Engineer: The target is excinuclease ABC subunit C from Sphingomonadales.

Target sequence: MRGGWTYIMTNKPRGVLYVGVTSSLHARVDQHRRGVGSDFCRQYNLRRLVLVERHDHITEAIAREKAIKAWKREWKIRLIEEANPEWRDLFDLTV

Starting minibinder: MRRLRRELRRLRREARRIAKKYPDPDTELAAELIDEKFEEIRRAIERGASRREIRRLLKALILIVDWYASLMKRGRADVERLLRKIRKLYARQ

Backbone model:
């Protein structure tokens, strides 16, 4: 069973949020940062990786993404701020 | 098992046609996982896997195809039609 990540991109603290799933976190976030990962991320210049959750199984990551996408915006922000209160870009930690 | 194998081949081709018709970086992983799951089921049938294992794999396929539908901007109806066919196949196992 493939592992995976659920992650959140933004443009600034408390900004526009994009929730995604990937099996290759560094490569996928790099695509977003280059503007070729998603029309949505390109349109809003979402280049900052602000939340990362690793799952042993990709289907767990899928379930998590689905849940987070259904949340109210403030719940998404609370999740981010509990783990990353300064909204730091986590990209350099992906290896 | 011969009928199951033939139906799975048809559904896999349908999934590939949908992915080709509506390419999108946001759905690329889902399309890949669907094709990988079809291959996993094909191999399981080839090695004589139990009905319980085949049902488990089909259930996982349903989950991934449902997720694909939720990500689609265009072509969702095509994926939902595929999903209904897979669910019917699952129910017969």
């Amino acid at each position: 069973m493939r592992g995976g990540w659920t992650y959140i991109m933004t443009n600034k603290p408390r900004g526009v949020l994009y929730v995604g799933v990937t099996s290759s976190l560094h490569a996928r976030v790099d695509q977003h940062r280059r503007g070729v990962g998603s029309d949505f991320c390109r349109q809003y210049n979402l280049r900052r990786l602000v939340l990362v959750e690793r799952h042993d199984h990709i289907t767990e990551a899928i379930a998590r993404e689905k849940a987070i996408k259904a949340w109210k915006r403030e719940w998404k922000i609370r999740l981010i701020e509990e783990a990353n209160p300064e909204w730091r870009d986590l990209f350099d930690l992906t290896v | 098992m011969r009928r199951l194998r033939r139906e799975l081949r048809r559904l896999r081709r349908e999934a590939r046609r949908i992915a080709k018709k509506y390419p999108d970086p946001d759905t690329e992983l889902a399309a890949e996982l669907i094709d990988e799951k079809f291959e996993e089921i094909r191999r399981a049938i080839e090695r004589g896997a139990s009905r319980r294992e085949i049902r488990r794999l089909l259930k996982a396929l349903i989950l991934i195809v449902d997720w694909y539908a939720s990500l689609m901007k265009r072509g969702r109806a095509d994926v939902e039609r595929l999903l209904r066919k897979i669910r019917k196949l699952y129910a017969r196992q």

Analyst: All structures and outcomes here come from computer prediction, and none from measurement.

Engineer: The first candidate is L29A, in the binder's second helix. What happens?

Analyst: L29 rests against the target's V21 and T22. The substitution is predicted to be severely damaging, and the binder no longer has a reliable placement. Alanine probably leaves empty a space that leucine fills. The starting design remains the running best.

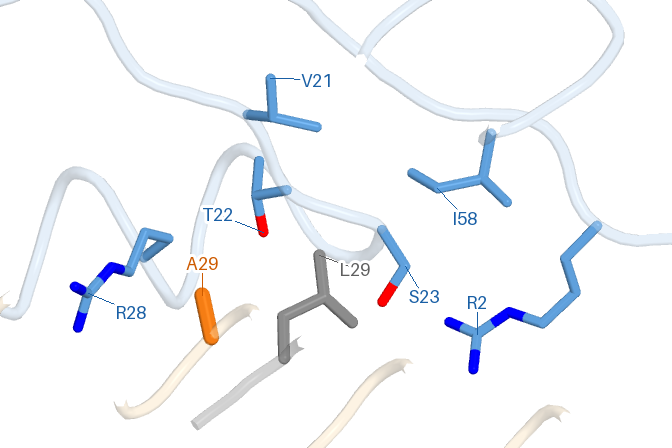
Binder substitution L29A near target V21, T22 and I58, with the old side chain gray, the new one orange and target residues blue. Dashes in these pictures mark polar contacts in a single prediction; the text counts only contacts that most of the models share.

Engineer: What about P25R, in the same helix?

Analyst: P25 uses its backbone to hydrogen-bond with target R28. Arginine is predicted to be advantageous and enters the running best. It keeps that bond, adds one to the backbone of target V36 and lies against G37. Its long reach and hydrogen-bond donors may outweigh having its positive charge close to R28.

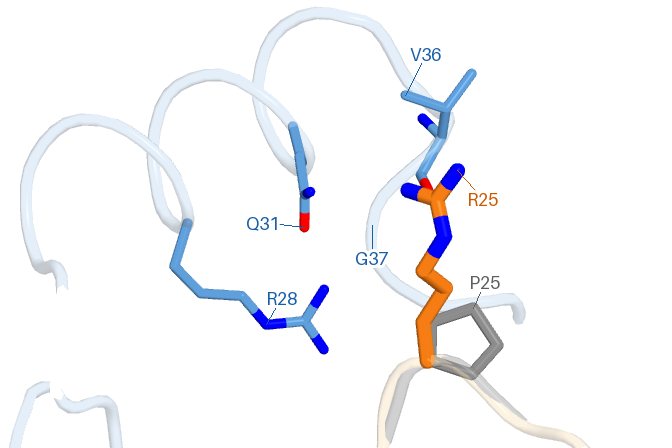
Binder P25R with target R28, Q31, V36 and G37.

Engineer: Next is K73L, in a loop of the binder.

Analyst: K73 only grazes target D39. Even so, the prediction is strongly damaging, so lysine stays. Leucine finds no lasting partner, and binder R25 loses its backbone bond to target R28 and its contact with G37. Lysine's attraction to the acidic D39 may matter more than their light contact suggests.

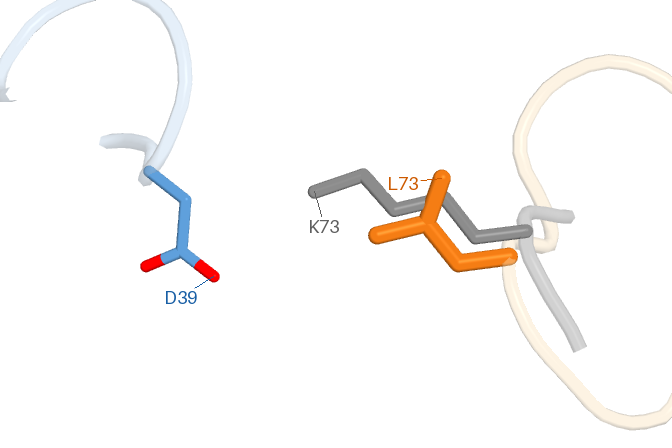
Binder K73L beside target D39.

Engineer: How does R25M fare?

Analyst: R25 bonds with target R28 and the V36 backbone, and touches G37. Methionine is predicted to be very damaging, and arginine is kept. M25 lies against target Q31 instead, while binder D26 loses its hydrogen bond to target S38. Methionine is long but cannot donate a side-chain hydrogen bond, so length alone appears insufficient.

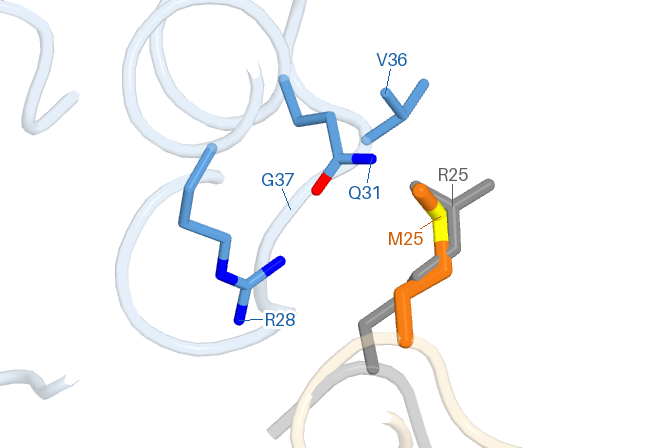
Binder R25M among target R28, Q31, V36 and G37.

Engineer: And L29I, which swaps leucine for its isomer?

Analyst: Leucine here still sits against target V21 and T22. The change is predicted to be heavily damaging, leaving the binding arrangement uncertain, and it is dropped. Isoleucine is just as hydrophobic but branches closer to the backbone, which suggests that this site is selective about shape.

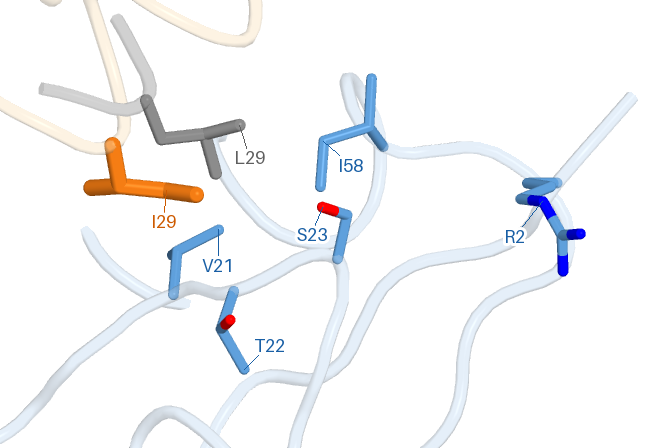
Binder L29I with target V21, T22 and I58.

Engineer: What does D26T do in the second helix?

Analyst: D26 nestles against target Y18 and S38, hydrogen-bonds to both and forms a salt bridge with R28. Threonine is predicted to be damaging, so aspartate remains. T26 merely brushes those residues and G37, and binder R25 loses its backbone bond to target R28. A short, neutral hydroxyl is probably a poor replacement for a carboxylate among these hydrogen-bond donors.

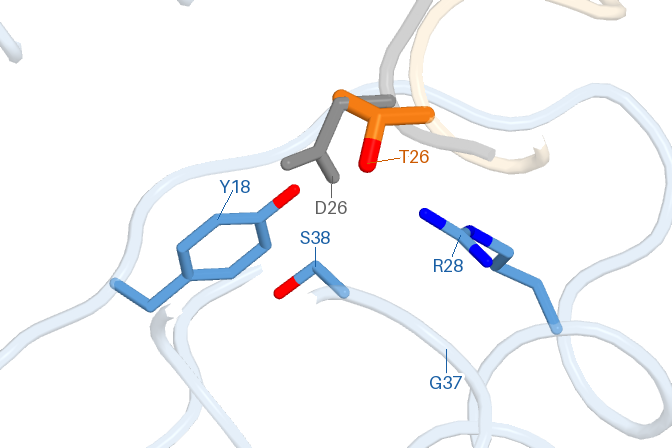
Binder D26T with target Y18, R28, G37 and S38.

Engineer: On the binder's third helix, what about W67V?

Analyst: W67 lies across target V21, I62 and K66 and hydrogen-bonds to E65. Valine is predicted to be severely damaging and is not kept. No dependable binding position emerges, presumably because valine supplies neither tryptophan's broad nonpolar face nor its ring NH.

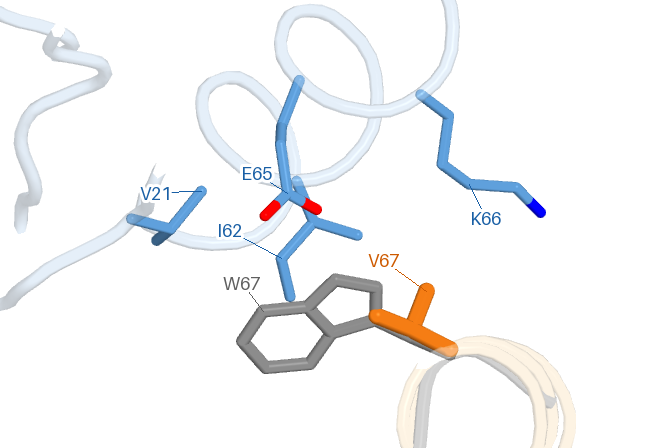
Binder W67V, overlaid on the earlier design's pose, with target V21, I62, E65 and K66.

Engineer: The next candidate carries L29T.

Analyst: This replaces the leucine touching target V21 and T22, and the predicted effect is highly damaging. The binder shifts, with T29 hydrogen-bonding to target R28. Binder D26 loses its links to target Y18 and R28, and binder D24 and R25 approach like charges at target D39 and R42. Threonine seems too small and polar to hold leucine's place, so L29 stays.

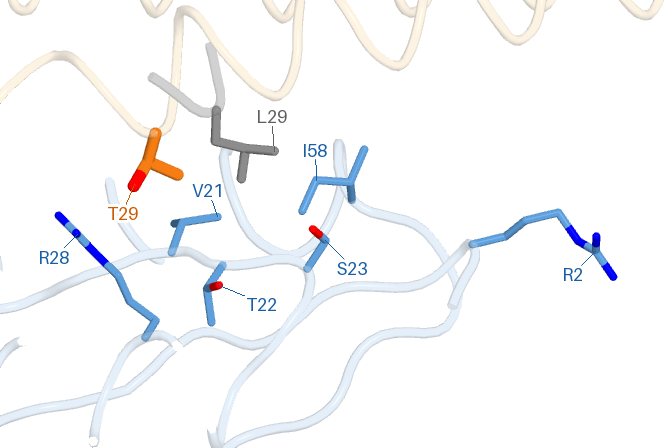
Binder L29T near target V21, T22, R28 and I58.

Engineer: What if the acid at 26 is lengthened, with D26E?

Analyst: Aspartate bonds with target Y18 and S38 and pairs with R28. Glutamate is predicted to be advantageous, giving a new running best. It keeps the Y18 and S38 interactions but gives up the salt bridge. Binder L63 and I64 gain contact with target I62 and T59 respectively, while binder R25 loses its R28 bond and G37 contact. The extra carbon may let the carboxylate reach its partners while the third helix settles closer.

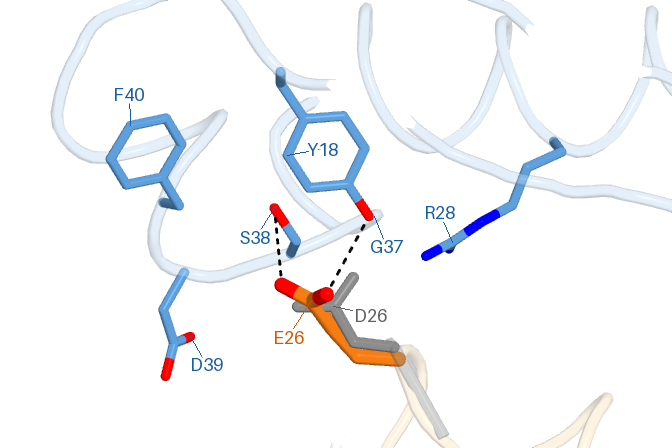
Binder D26E with target Y18, R28, G37 and S38.

Engineer: With E26 in place, what does restoring proline through R25P do?

Analyst: R25 now holds just its hydrogen bond to the target's V36 backbone. The reversal is predicted to be tolerated, with essentially no change, and the running best keeps arginine. Proline only skims target R28, V36 and G37. Arginine's earlier benefit may depend on its surroundings, since it has already lost contacts with the arrival of E26.

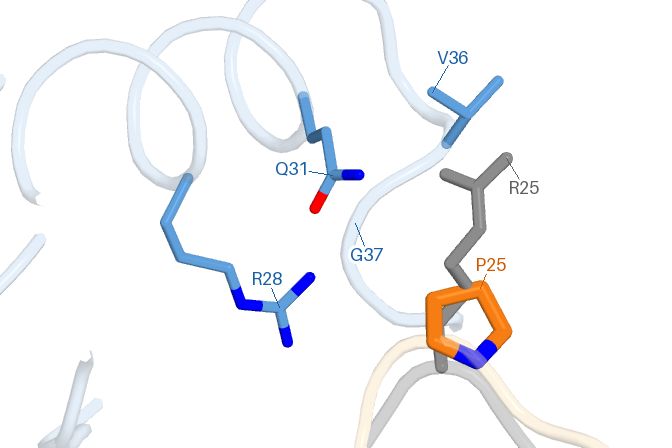
Binder R25P with target R28, Q31, V36 and G37.

Engineer: How about E26M?

Analyst: E26 touches and hydrogen-bonds to target Y18 and S38. A strongly damaging effect is predicted, so glutamate stays. Methionine still touches S38 but forms neither bond. Binder R25 also lets go of target V36, and binder L29 trades target V21 for S23. Methionine has similar length, so the carboxylate is probably what matters.

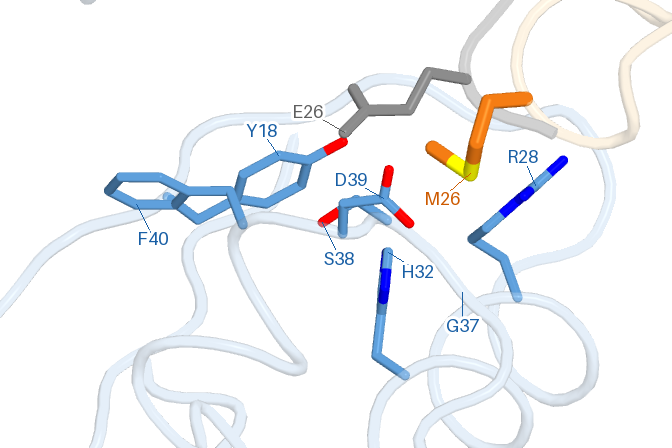
Binder E26M with target Y18, R28, S38 and D39.

Engineer: Farther along the second helix, what about E40R?

Analyst: Binder E40 has no persistent partner on the target. Yet reversing its charge is predicted to be very damaging, and the substitution is dropped. Arginine makes only glancing contact with target M1, which does not explain the result. Repulsion from the nearby target R2 is one possibility.

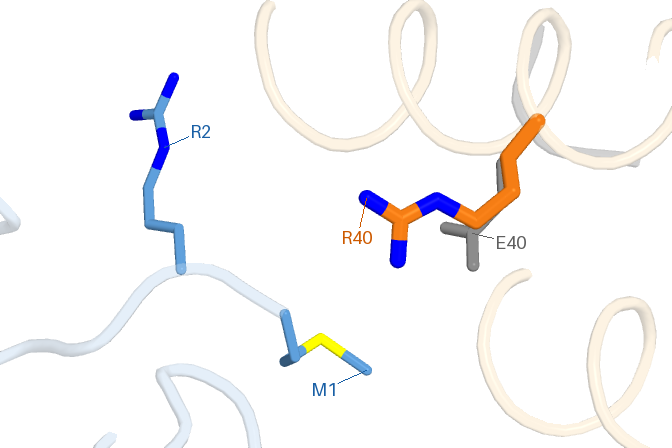
Binder E40R near target M1 and R2.

Engineer: Then comes L63F, in the third helix.

Analyst: Binder L63 sits against T59 and I62 on a target helix. Phenylalanine is predicted to be advantageous and joins R25 and E26 in the running best. It retains those contacts and extends to the target's A63. Binder L29 also reaches target I58, although binder E26 loses its S38 bond and binder I64 leaves T59. The larger ring likely covers this mostly nonpolar patch more fully.

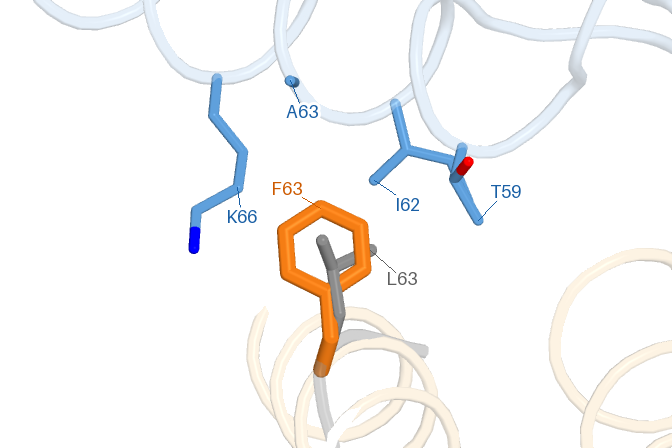
Binder L63F with target T59, I62, A63 and K66.

Engineer: What does R25P do alongside F63?

Analyst: Here R25 leans on target Q31 and V36 and bonds to the V36 backbone, close to the positively charged R34. Proline is again predicted to be tolerated, about level with the running best, which retains arginine. P25 makes only faint contacts, binder E26 regains its bond to target S38, and binder L29 loses target I58. Arginine's contacts seem dispensable in this setting, perhaps partly offset by repulsion from R34.

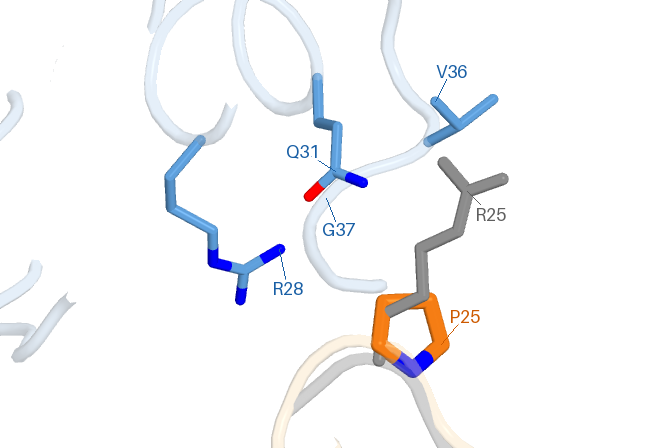
Binder R25P near target R28, Q31, V36 and G37.

Engineer: And I34V, in the second helix?

Analyst: Binder I34 has no regular contact with the target. The prediction is that valine is tolerated, with no real gain, so isoleucine stays. Valine makes no lasting contact either, though the bond from binder E26 to target S38 returns. Removing a carbon away from the interface probably changes little.

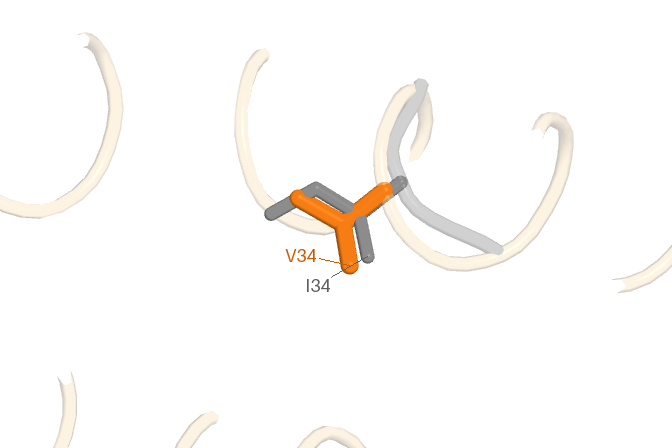
Binder I34V, with no target residue close enough to be drawn.

Engineer: How does K37Q compare, a turn farther on?

Analyst: Binder K37 just brushes target M1. Glutamine is predicted to be tolerated and effectively neutral, so the running best is unchanged. It touches M1 just as lightly, and the E26 bond to target S38 appears here too. This peripheral position does not seem to need a positive charge.

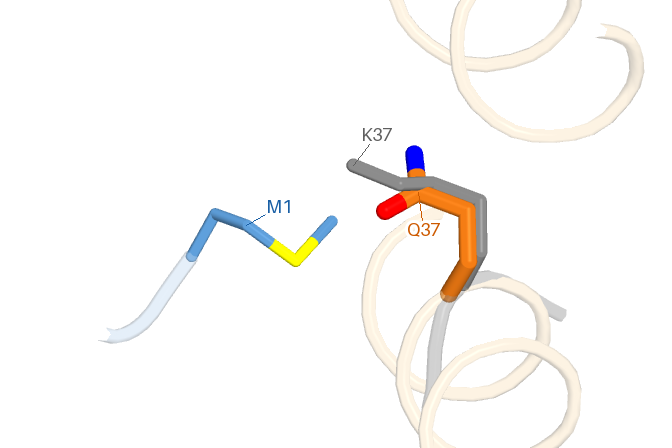
Binder K37Q beside target M1.

Engineer: What about an aromatic ring at 29, with L29F?

Analyst: L29 now fits against target V21, T22 and I58. Phenylalanine is predicted to be damaging, and leucine is retained. The ring keeps those contacts and adds target S23, but binder L33 loses target R2, and binder R25 moves from target V36 to G37. The extra bulk may displace its neighbours, so a wider footprint need not mean a better fit.

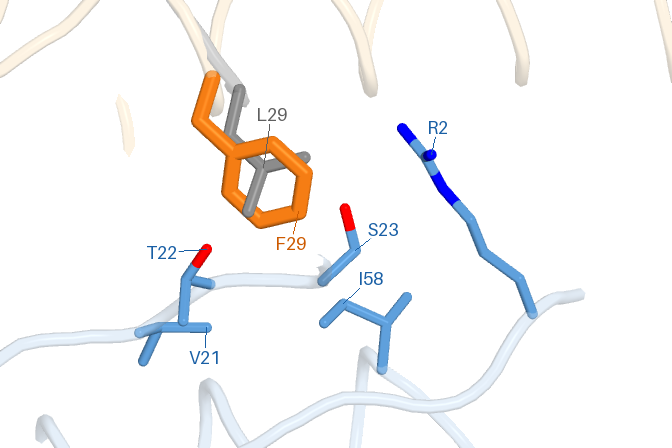
Binder L29F with target R2, V21, T22, S23 and I58.

Engineer: What is the outcome for E26T?

Analyst: E26 lies against target Y18 and S38 and hydrogen-bonds to Y18. Threonine is predicted to be severely damaging, so glutamate stays. T26 hardly reaches target Y18, R28, G37 or S38. As when it replaces aspartate, it probably lacks the reach and charge that this polar site favors.

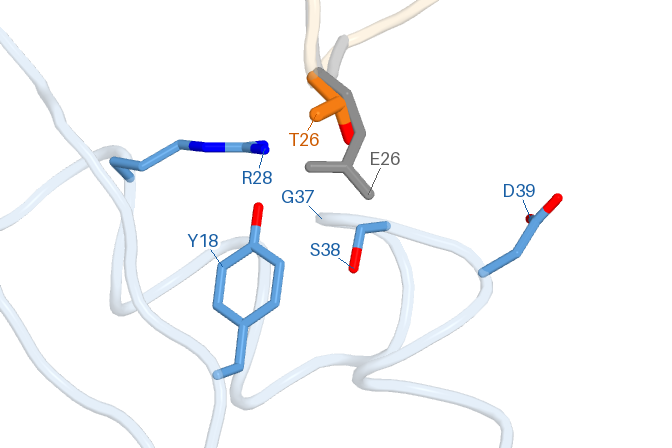
Binder E26T with target Y18, R28, G37, S38 and D39.

Engineer: Which design is best overall?

Analyst: The one combining P25R, D26E and L63F. It is predicted to be far better than the start, with a confidently modelled interface.

Final sequence: MRRLRRELRRLRREARRIAKKYPDRETELAAELIDEKFEEIRRAIERGASRREIRRLLKALIFIVDWYASLMKRGRADVERLLRKIRKLYARQ

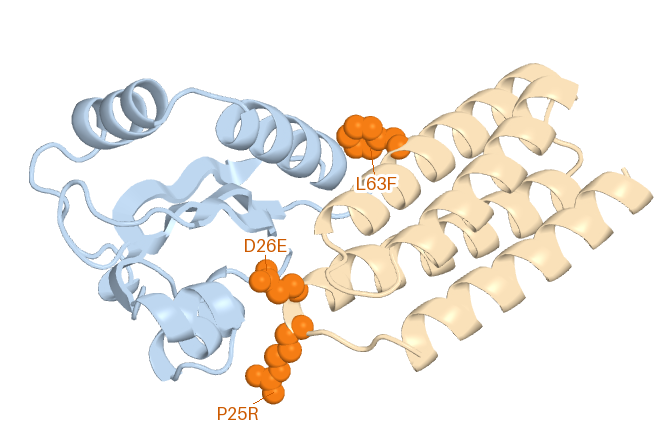
The whole final complex, with the target pale blue, the binder pale orange and side chains that differ from the start as orange spheres.

Engineer: So what does this target want from a binder?

Analyst: The predictions favor a closely fitted hydrophobic centre. Binder position 29 prefers leucine against target V21, T22 and I58, over smaller, beta-branched or aromatic alternatives. Tryptophan at 67 covers target V21 and I62 and bonds to E65, and phenylalanine at 63 suits target T59, I62 and A63. Binder L33 adds contact with target R2 and I58, though it is not varied.

Around that centre, the predictions favor a carboxylate at binder position 26, preferably glutamate, facing target Y18 and S38. Position 25 accepts arginine or proline once E26 is present. The final model also has salt bridges from binder E32 and E36 to target R2, binder D66 to target K66, and binder K73 to target D39. Of these binder residues, only K73 is varied.

Binder positions 34 and 37 accept conservative changes. The predictions argue against replacing L29, shrinking W67, removing the acid at 26, or placing methionine at 25, arginine at 40 or leucine at 73. Those last two show that even a residue with little direct contact can matter to predicted binding.